Our target is a phage terminase small subunit of the P27 family, from a Pirellulaceae bacterium, and the sequence may represent just one domain of it.

Target sequence: MKHPPPQHLDEQSRAKWSELLPILERRGDVDGGTMDALSCYCSAWSRWTAAEAKVSELGTVVKSPAGFPVANPYVSIAAAAQRQMRQWALELRLTPKSRGRKAESGEESAVSRILRVMDQQEATA

The site is a mostly helical surface with a pair of strands beside it. We approach it with a two-helix minibinder of 64 residues.

Starting design: SDEEYEFWKEFYEDFAKLFADYKENNRLLGNPSEENKEDLKKFEKYKKELEKHLKELEEKRKKQ

Predicted structure:
């Protein structure tokens, strides 16, 4: 394994790492900075996924310990994690805007596909 | 009830873990957006409220 995921990444984050690392390798875009950014992206992905699972299980409104309905805080942390994913995607040059400096590569990134799928799922819900 | 306590204990522990990871990620990002800064304040408030409720539930169990 040429570039193993950092030890602090959980199993889900490591799976995302394995999915995205080859893309960076094919671009020749592997150094300490991009590996740190990839680690952070994968961690945010895992956090987003875990928070969305809590939202699916419990709903967007939960009963507080006192018995009153309150907003599910996992909704907010899922949204925050999604925003962090976008910010790290920019650092990794995985969005159309960030790729503008090398417009000739041209292909949709894995990150862009994931973001598009998330938009489609929200629209159908 | 003991079931209610265990539910909120797990809820808190899961949230605290995700929040701790979020904070470290935000710190490494370097130039967090105003939205990220507001989220940090909101999540800290949520964490403190959950801690308070868990402590209250624990004290009720001890008195019963």
């Amino acid at each position: 394994m040429k570039h193993p995921p950092p030890q602090h990444l959980d199993e889900q984050s490591r799976a995302k790492w394995s999915e995205l690392l080859p893309i960076l390798e094919r671009r020749g875009d592997v150094d300490g900075g991009t590996m740190d950014a990839l680690s952070c992206y994968c961690s945010a992905w895992s956090r987003w996924t875990a928070a969305e699972a809590k939202v699916s299980e419990l709903g967007t409104v939960v009963k507080s310990p006192a018995g009153f309905p309150v907003a599910n805080p996992y909704v907010s942390i899922a949204a925050a994690a999604q925003r962090q994913m976008r910010q790290w995607a920019l650092e990794l040059r995985l969005t159309p805007k960030s790729r503008g400096r090398k417009a000739e590569s041209g292909e949709e990134s894995a990150v862009s596909r994931i973001l598009r799928v998330m938009d489609q799922q929200e629209a159908t819900a | 009830s003991d079931e209610e306590y265990e539910f909120w204990k797990e809820f808190y522990e899961d949230f605290a873990k995700l929040f701790a990871d979020y904070k470290e990620n935000n710190r490494l990002l370097g130039n967090p957006s105003e939205e990220n800064k507001e989220d940090l304040k909101k999540f800290e408030k949520y964490k403190k409220e959950l801690e308070k409720h868990l402590k209250e539930l624990e004290e009720k169990r001890k008195k019963q």

On the target, P65 lies in a loop by the strands, P73, Y74 and I77 form a nonpolar patch, and R47, R83, Q84 and W88 lie further along. Every structure and outcome here is computed, with effects inferred by comparing predicted interfaces rather than by measurement. Changes always refer to the binder, and each variant is built on the current lead, the best design so far.

We begin with H53W, in the binder's second helix. Predicted affinity for the target rises sharply. The histidine touches only the target's P65, whereas tryptophan also reaches S64 and V70. Its broad ring plausibly covers this corner better, even though the binder's W8 gives up the target's K63 and S64. This variant becomes the current lead.

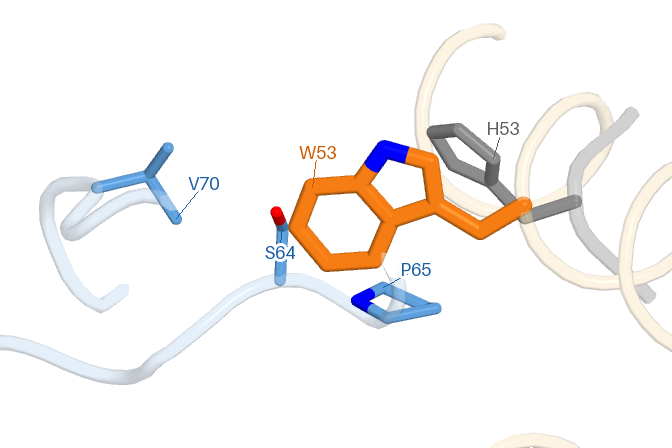
H53W beside the target's S64, P65 and V70, with the old side chain gray, the new one orange and target residues blue. Only one of the repeated predictions is pictured each time, with dashes for its possible hydrogen bonds; a bond that most other predictions lack is treated as absent in the text.

Next come L18V, N25S, N36L and W53Y together. Relative to the current lead, this variant is predicted to bind far worse. It has no reliable pose, so we can only ask what it gives up. The binder's L18 lies against the target's Y74 and I77, and its N25 hydrogen-bonds to W88 and the backbone of C40. Shorter side chains may fall short of those partners, but we cannot single out one change.

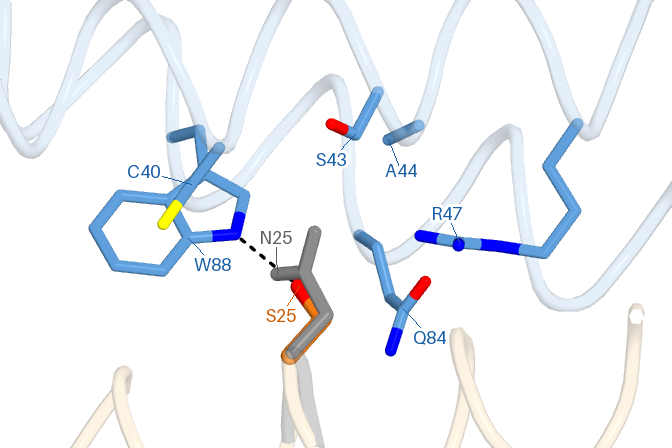
N25S with the target's C40, S43, A44, R47, Q84 and W88.

Now take F11V, in the first helix. Modelled recognition of the target is much poorer than in the current lead. Phenylalanine nestles against the target's L58, P73 and Y74, while valine retains only a backbone hydrogen bond to Y74. A small, branched side chain apparently cannot fill that space, and a new hydrogen bond from the binder's N26 to the target's Q84 does not compensate.

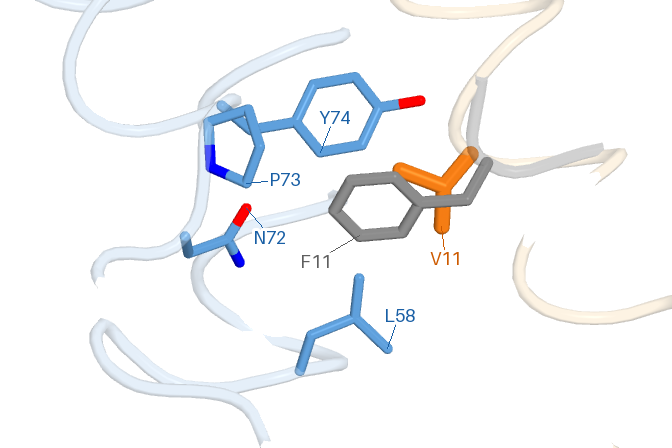
F11V with the target's L58, N72, P73 and Y74.

We then combine W8I, L18W, Y22F and W53Y. Computed affinity falls steeply. The new residues at binder positions 8 and 53 only graze the target's P65, and tryptophan at 18 keeps R47 and I77 but loses A51 and Y74. The binder's F7 and F11 also part from the target's L58. Position 22 keeps its contacts, so the trouble probably lies among the other changes.

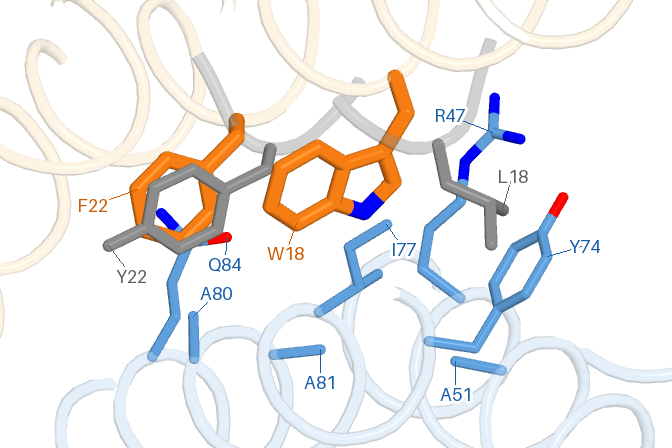
L18W and Y22F with target residues including R47, Y74, I77, A80 and Q84.

Consider L18F, Y22F, N25S and W53Y. Against the current lead, we expect this combination to bind far worse. The model cannot place it with confidence. Like an earlier combination, it replaces both the hydrogen-bonding asparagine at binder position 25 and the tryptophan at 53. Either could matter, so this is no verdict on the two phenylalanines.

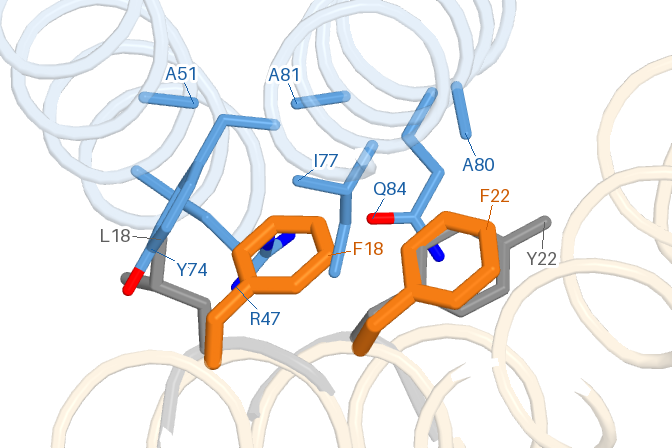
L18F and Y22F, laid onto the earlier design's pose, near the target's R47, Y74, I77, A80 and Q84.

Another variant brings together D14T, L18Y, Y22F and L28A, all in the first helix. Predicted recognition improves over the current lead. Threonine at 14 trades a salt bridge with the target's K54 for packing against Y74. Tyrosine at 18 keeps the target's R47, Y74 and I77, and touches A50 in place of A51. Phenylalanine at 22 preserves the old contacts, while alanine at 28 keeps the target's W88 and lets go of C40.

Closer packing around the target's Y74 may explain the gain, but the credit belongs to the set. All four changes carry forward, with W53, as the current lead.

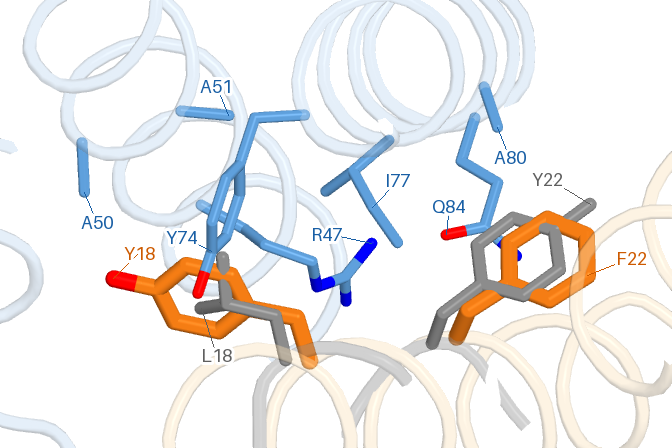
L18Y and Y22F with target residues including R47, A50, Y74, I77, A80 and Q84.

From there we try F15H, Y18F, E35Y and W53F. Affinity is predicted to drop sharply, and no trustworthy pose emerges. In the current lead, F15 rests on the target's P73, Y74 and I77, and E35 pairs with its R83. Putting a polar ring on that patch, removing the charge and shrinking the ring at 53 could each be costly, but their effects cannot be separated.

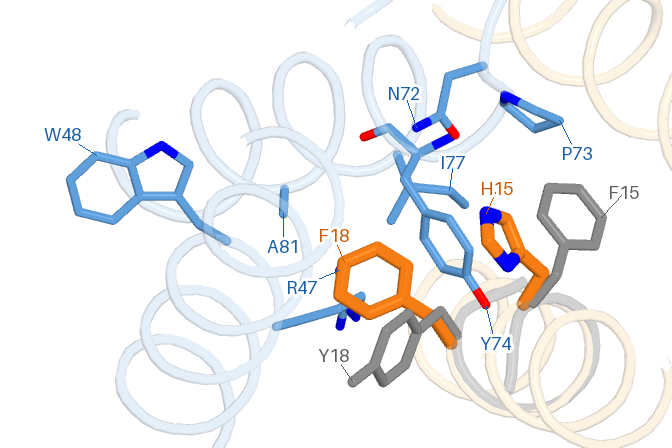
Y18F and F15H, laid onto the earlier design's pose, near the target's R47, P73, Y74 and I77.

What about N26H? It is predicted to bind about as well as the current lead. Asparagine and histidine both just brush the target's Q84, suggesting a peripheral position. A hydrogen bond appears between the binder's N36 and the target's Q87 without a clear benefit, and we keep N26.

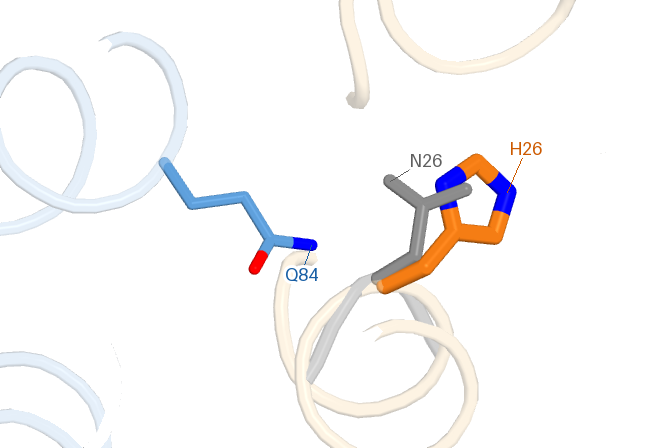
N26H beside the target's Q84.

With F22L, computed recognition is about equal to that of the current lead. Phenylalanine lies against the target's A80 and Q84. Leucine keeps A80 and the backbone hydrogen bond to Q84, and shifts its other packing to R47, I77 and A81. An aromatic ring seems unnecessary here, but touching more residues brings no gain, so F22 stays.

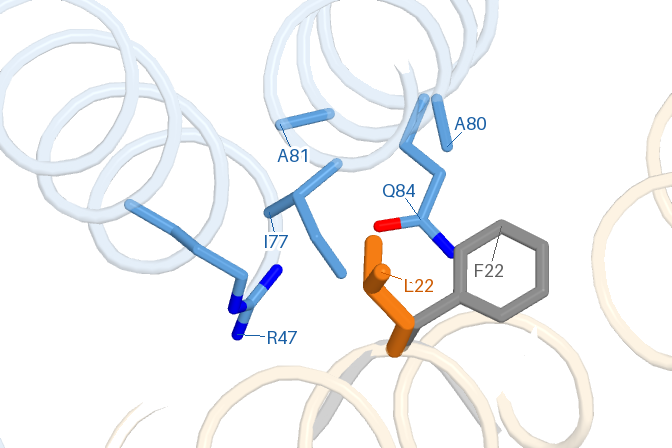
F22L with the target's R47, I77, A80, A81 and Q84.

We turn to L29E, near the end of the first helix. Predicted affinity is essentially maintained. Leucine leans on the target's Q87 and W88, whereas glutamate hydrogen-bonds to Q87, and the binder's N36 gains a hydrogen bond to the target's R83. Polar contacts may be making up for lost packing. The current lead is unchanged.

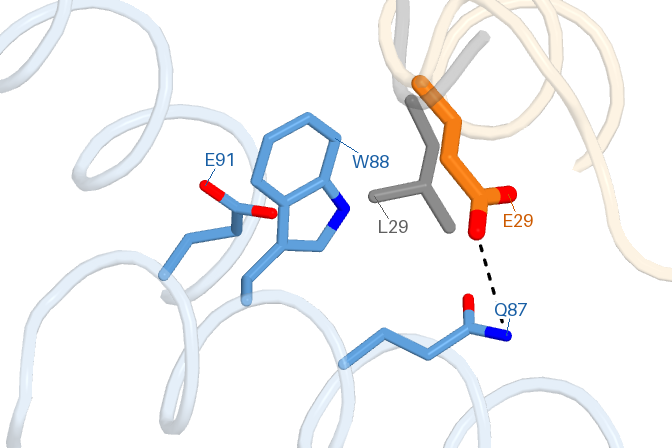
L29E with the target's Q87, W88 and E91.

Back at position 22, we try F22H. Relative to the current lead, the model suggests much the same binding. Histidine loses the target's A80 but stays against Q84 and adds a hydrogen bond to it. The backbone bond to Q84 survives with every residue tried here, which may be why the position is so tolerant. We retain phenylalanine.

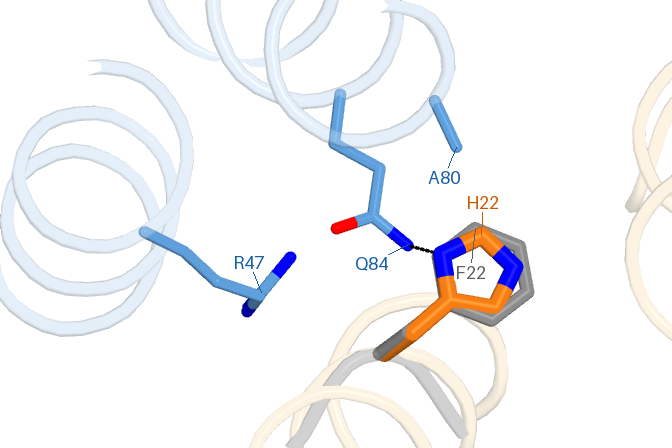
F22H with the target's R47, A80 and Q84.

Now we combine F11L, T14I, Y18D and E35I. Recognition is predicted to be far poorer, and the pose is too uncertain to read. The variant removes two rings that flank the target's Y74, puts a charge at one of those positions, and gives up the acid facing the target's R83. Any of these might contribute.

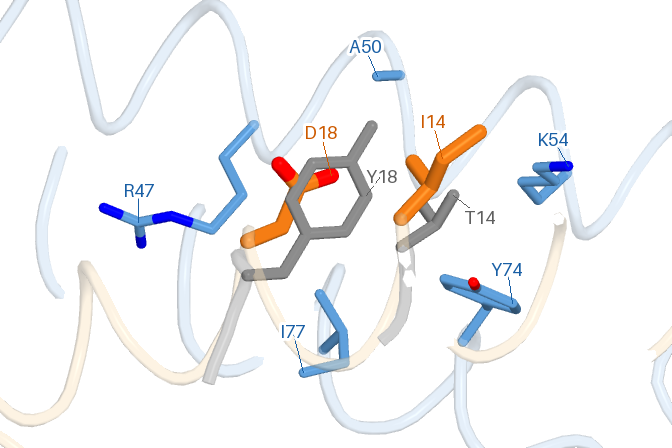
Y18D and T14I, laid onto the earlier design's pose, near the target's R47, A50, K54, Y74 and I77.

Moving to the second helix, we make L57D. Modelled affinity decreases greatly. Leucine sits against the target's P65, while aspartate finds no stable partner. Further away, the binder's F11 loses the target's L58, and both F11 and F15 lose their backbone hydrogen bonds to Y74. A charge beside the proline may unsettle how this whole end of the binder sits.

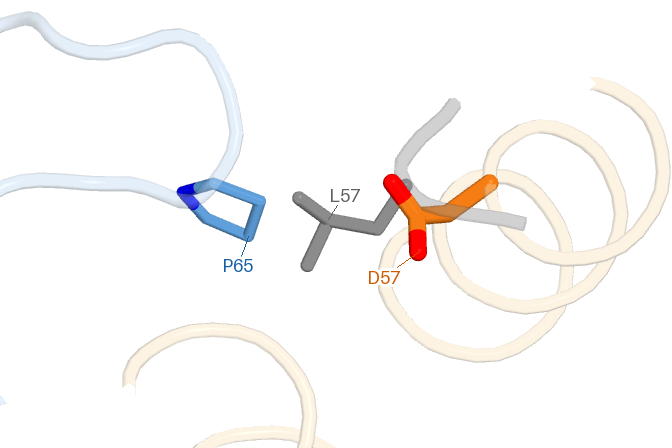
L57D beside the target's P65.

Then there is D21E, in the first helix. It is expected to bind about the same as the current lead. Aspartate hardly reaches the target's R47, and the longer glutamate forms a salt bridge with it. That brings no clear gain, perhaps because water competes well for charges at the edge of an interface. We keep D21.

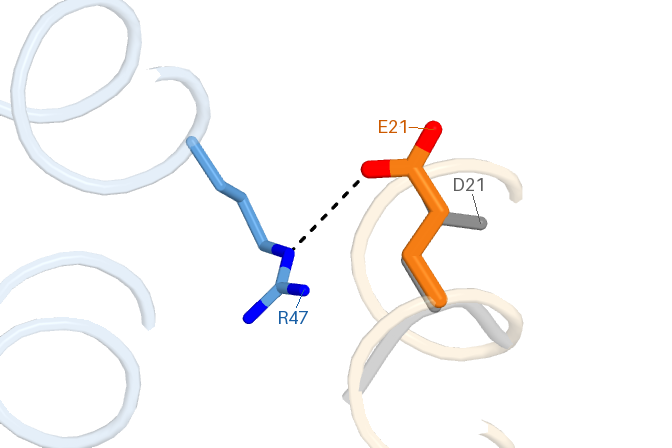
D21E beside the target's R47.

Compare D39V, in the second helix. Here computed recognition is much poorer than in the current lead. Aspartate lies against the target's A80 and forms a salt bridge with R83, whereas valine has only a glancing contact with A80. This charge pair appears to matter, although the lost packing and valine's weak preference for helices may also contribute.

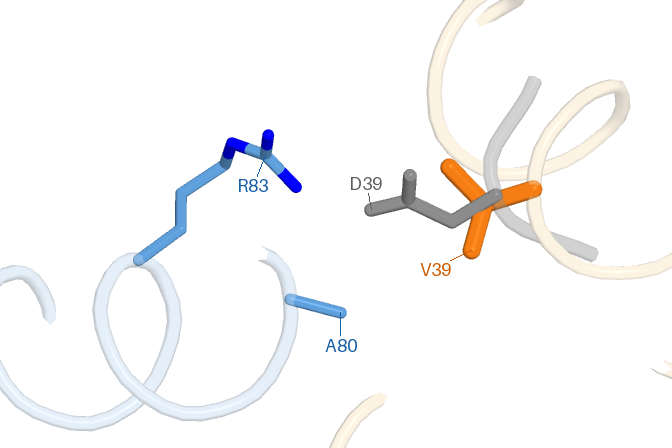
D39V with the target's A80 and R83.

We return to position 11 with F11M. Predicted affinity decreases. Methionine keeps its packing and backbone hydrogen bond with the target's Y74 but loses L58 and P73, and the binder's F15 loses its own hydrogen bond to Y74. The penalty is smaller than with valine, which fits the idea that a long side chain partly fills a space better suited to a ring.

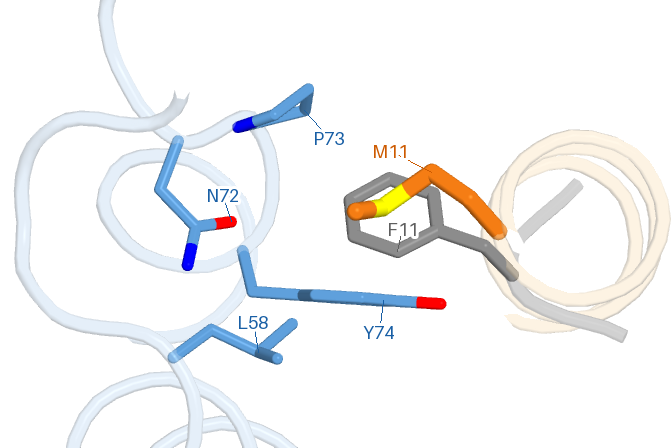
F11M with the target's L58, N72, P73 and Y74.

The best design overall therefore carries H53W together with D14T, L18Y, Y22F and L28A. It is predicted to bind far better than the starting design, and its modelled interface is confident.

Final design: SDEEYEFWKEFYETFAKYFADFKENNRALGNPSEENKEDLKKFEKYKKELEKWLKELEEKRKKQ

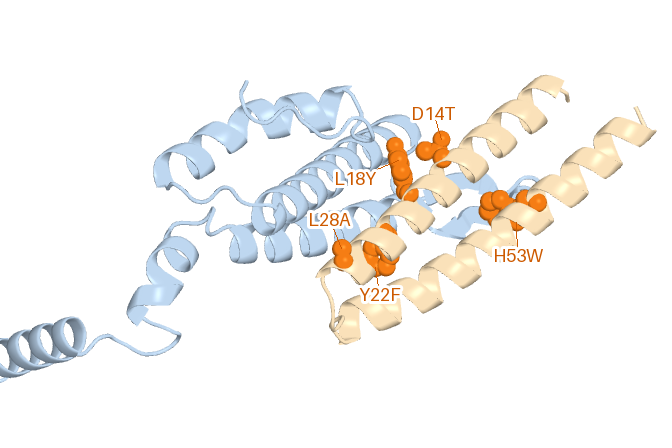
The final complex, with the target pale blue, the binder pale orange and the side chains that differ from the start as orange spheres.

So what does this target want? The predictions favor large nonpolar side chains around its P65 and Y74. On the binder, that means tryptophan at 53 across the target's S64, P65 and V70, leucine at 57 against P65, and phenylalanine at 11 between L58, P73 and Y74. They also favor aspartate at 39, facing the target's R83. Each of these is supported by a single change.

The evidence is less direct for the binder's T14, F15 and Y18 around the target's Y74, for N25 hydrogen-bonding to C40 and W88, and for E35 pairing with R83. These belong to the best design but are only ever changed in groups. Binder positions 21, 22, 26 and 29 tolerate the single changes tried, and extra polar contacts there bring no predicted gain.

What the predictions advise against is replacing the ring at binder position 11 with a smaller or more flexible side chain, putting an acid at 57, or trading the acid at 39 for a nonpolar residue.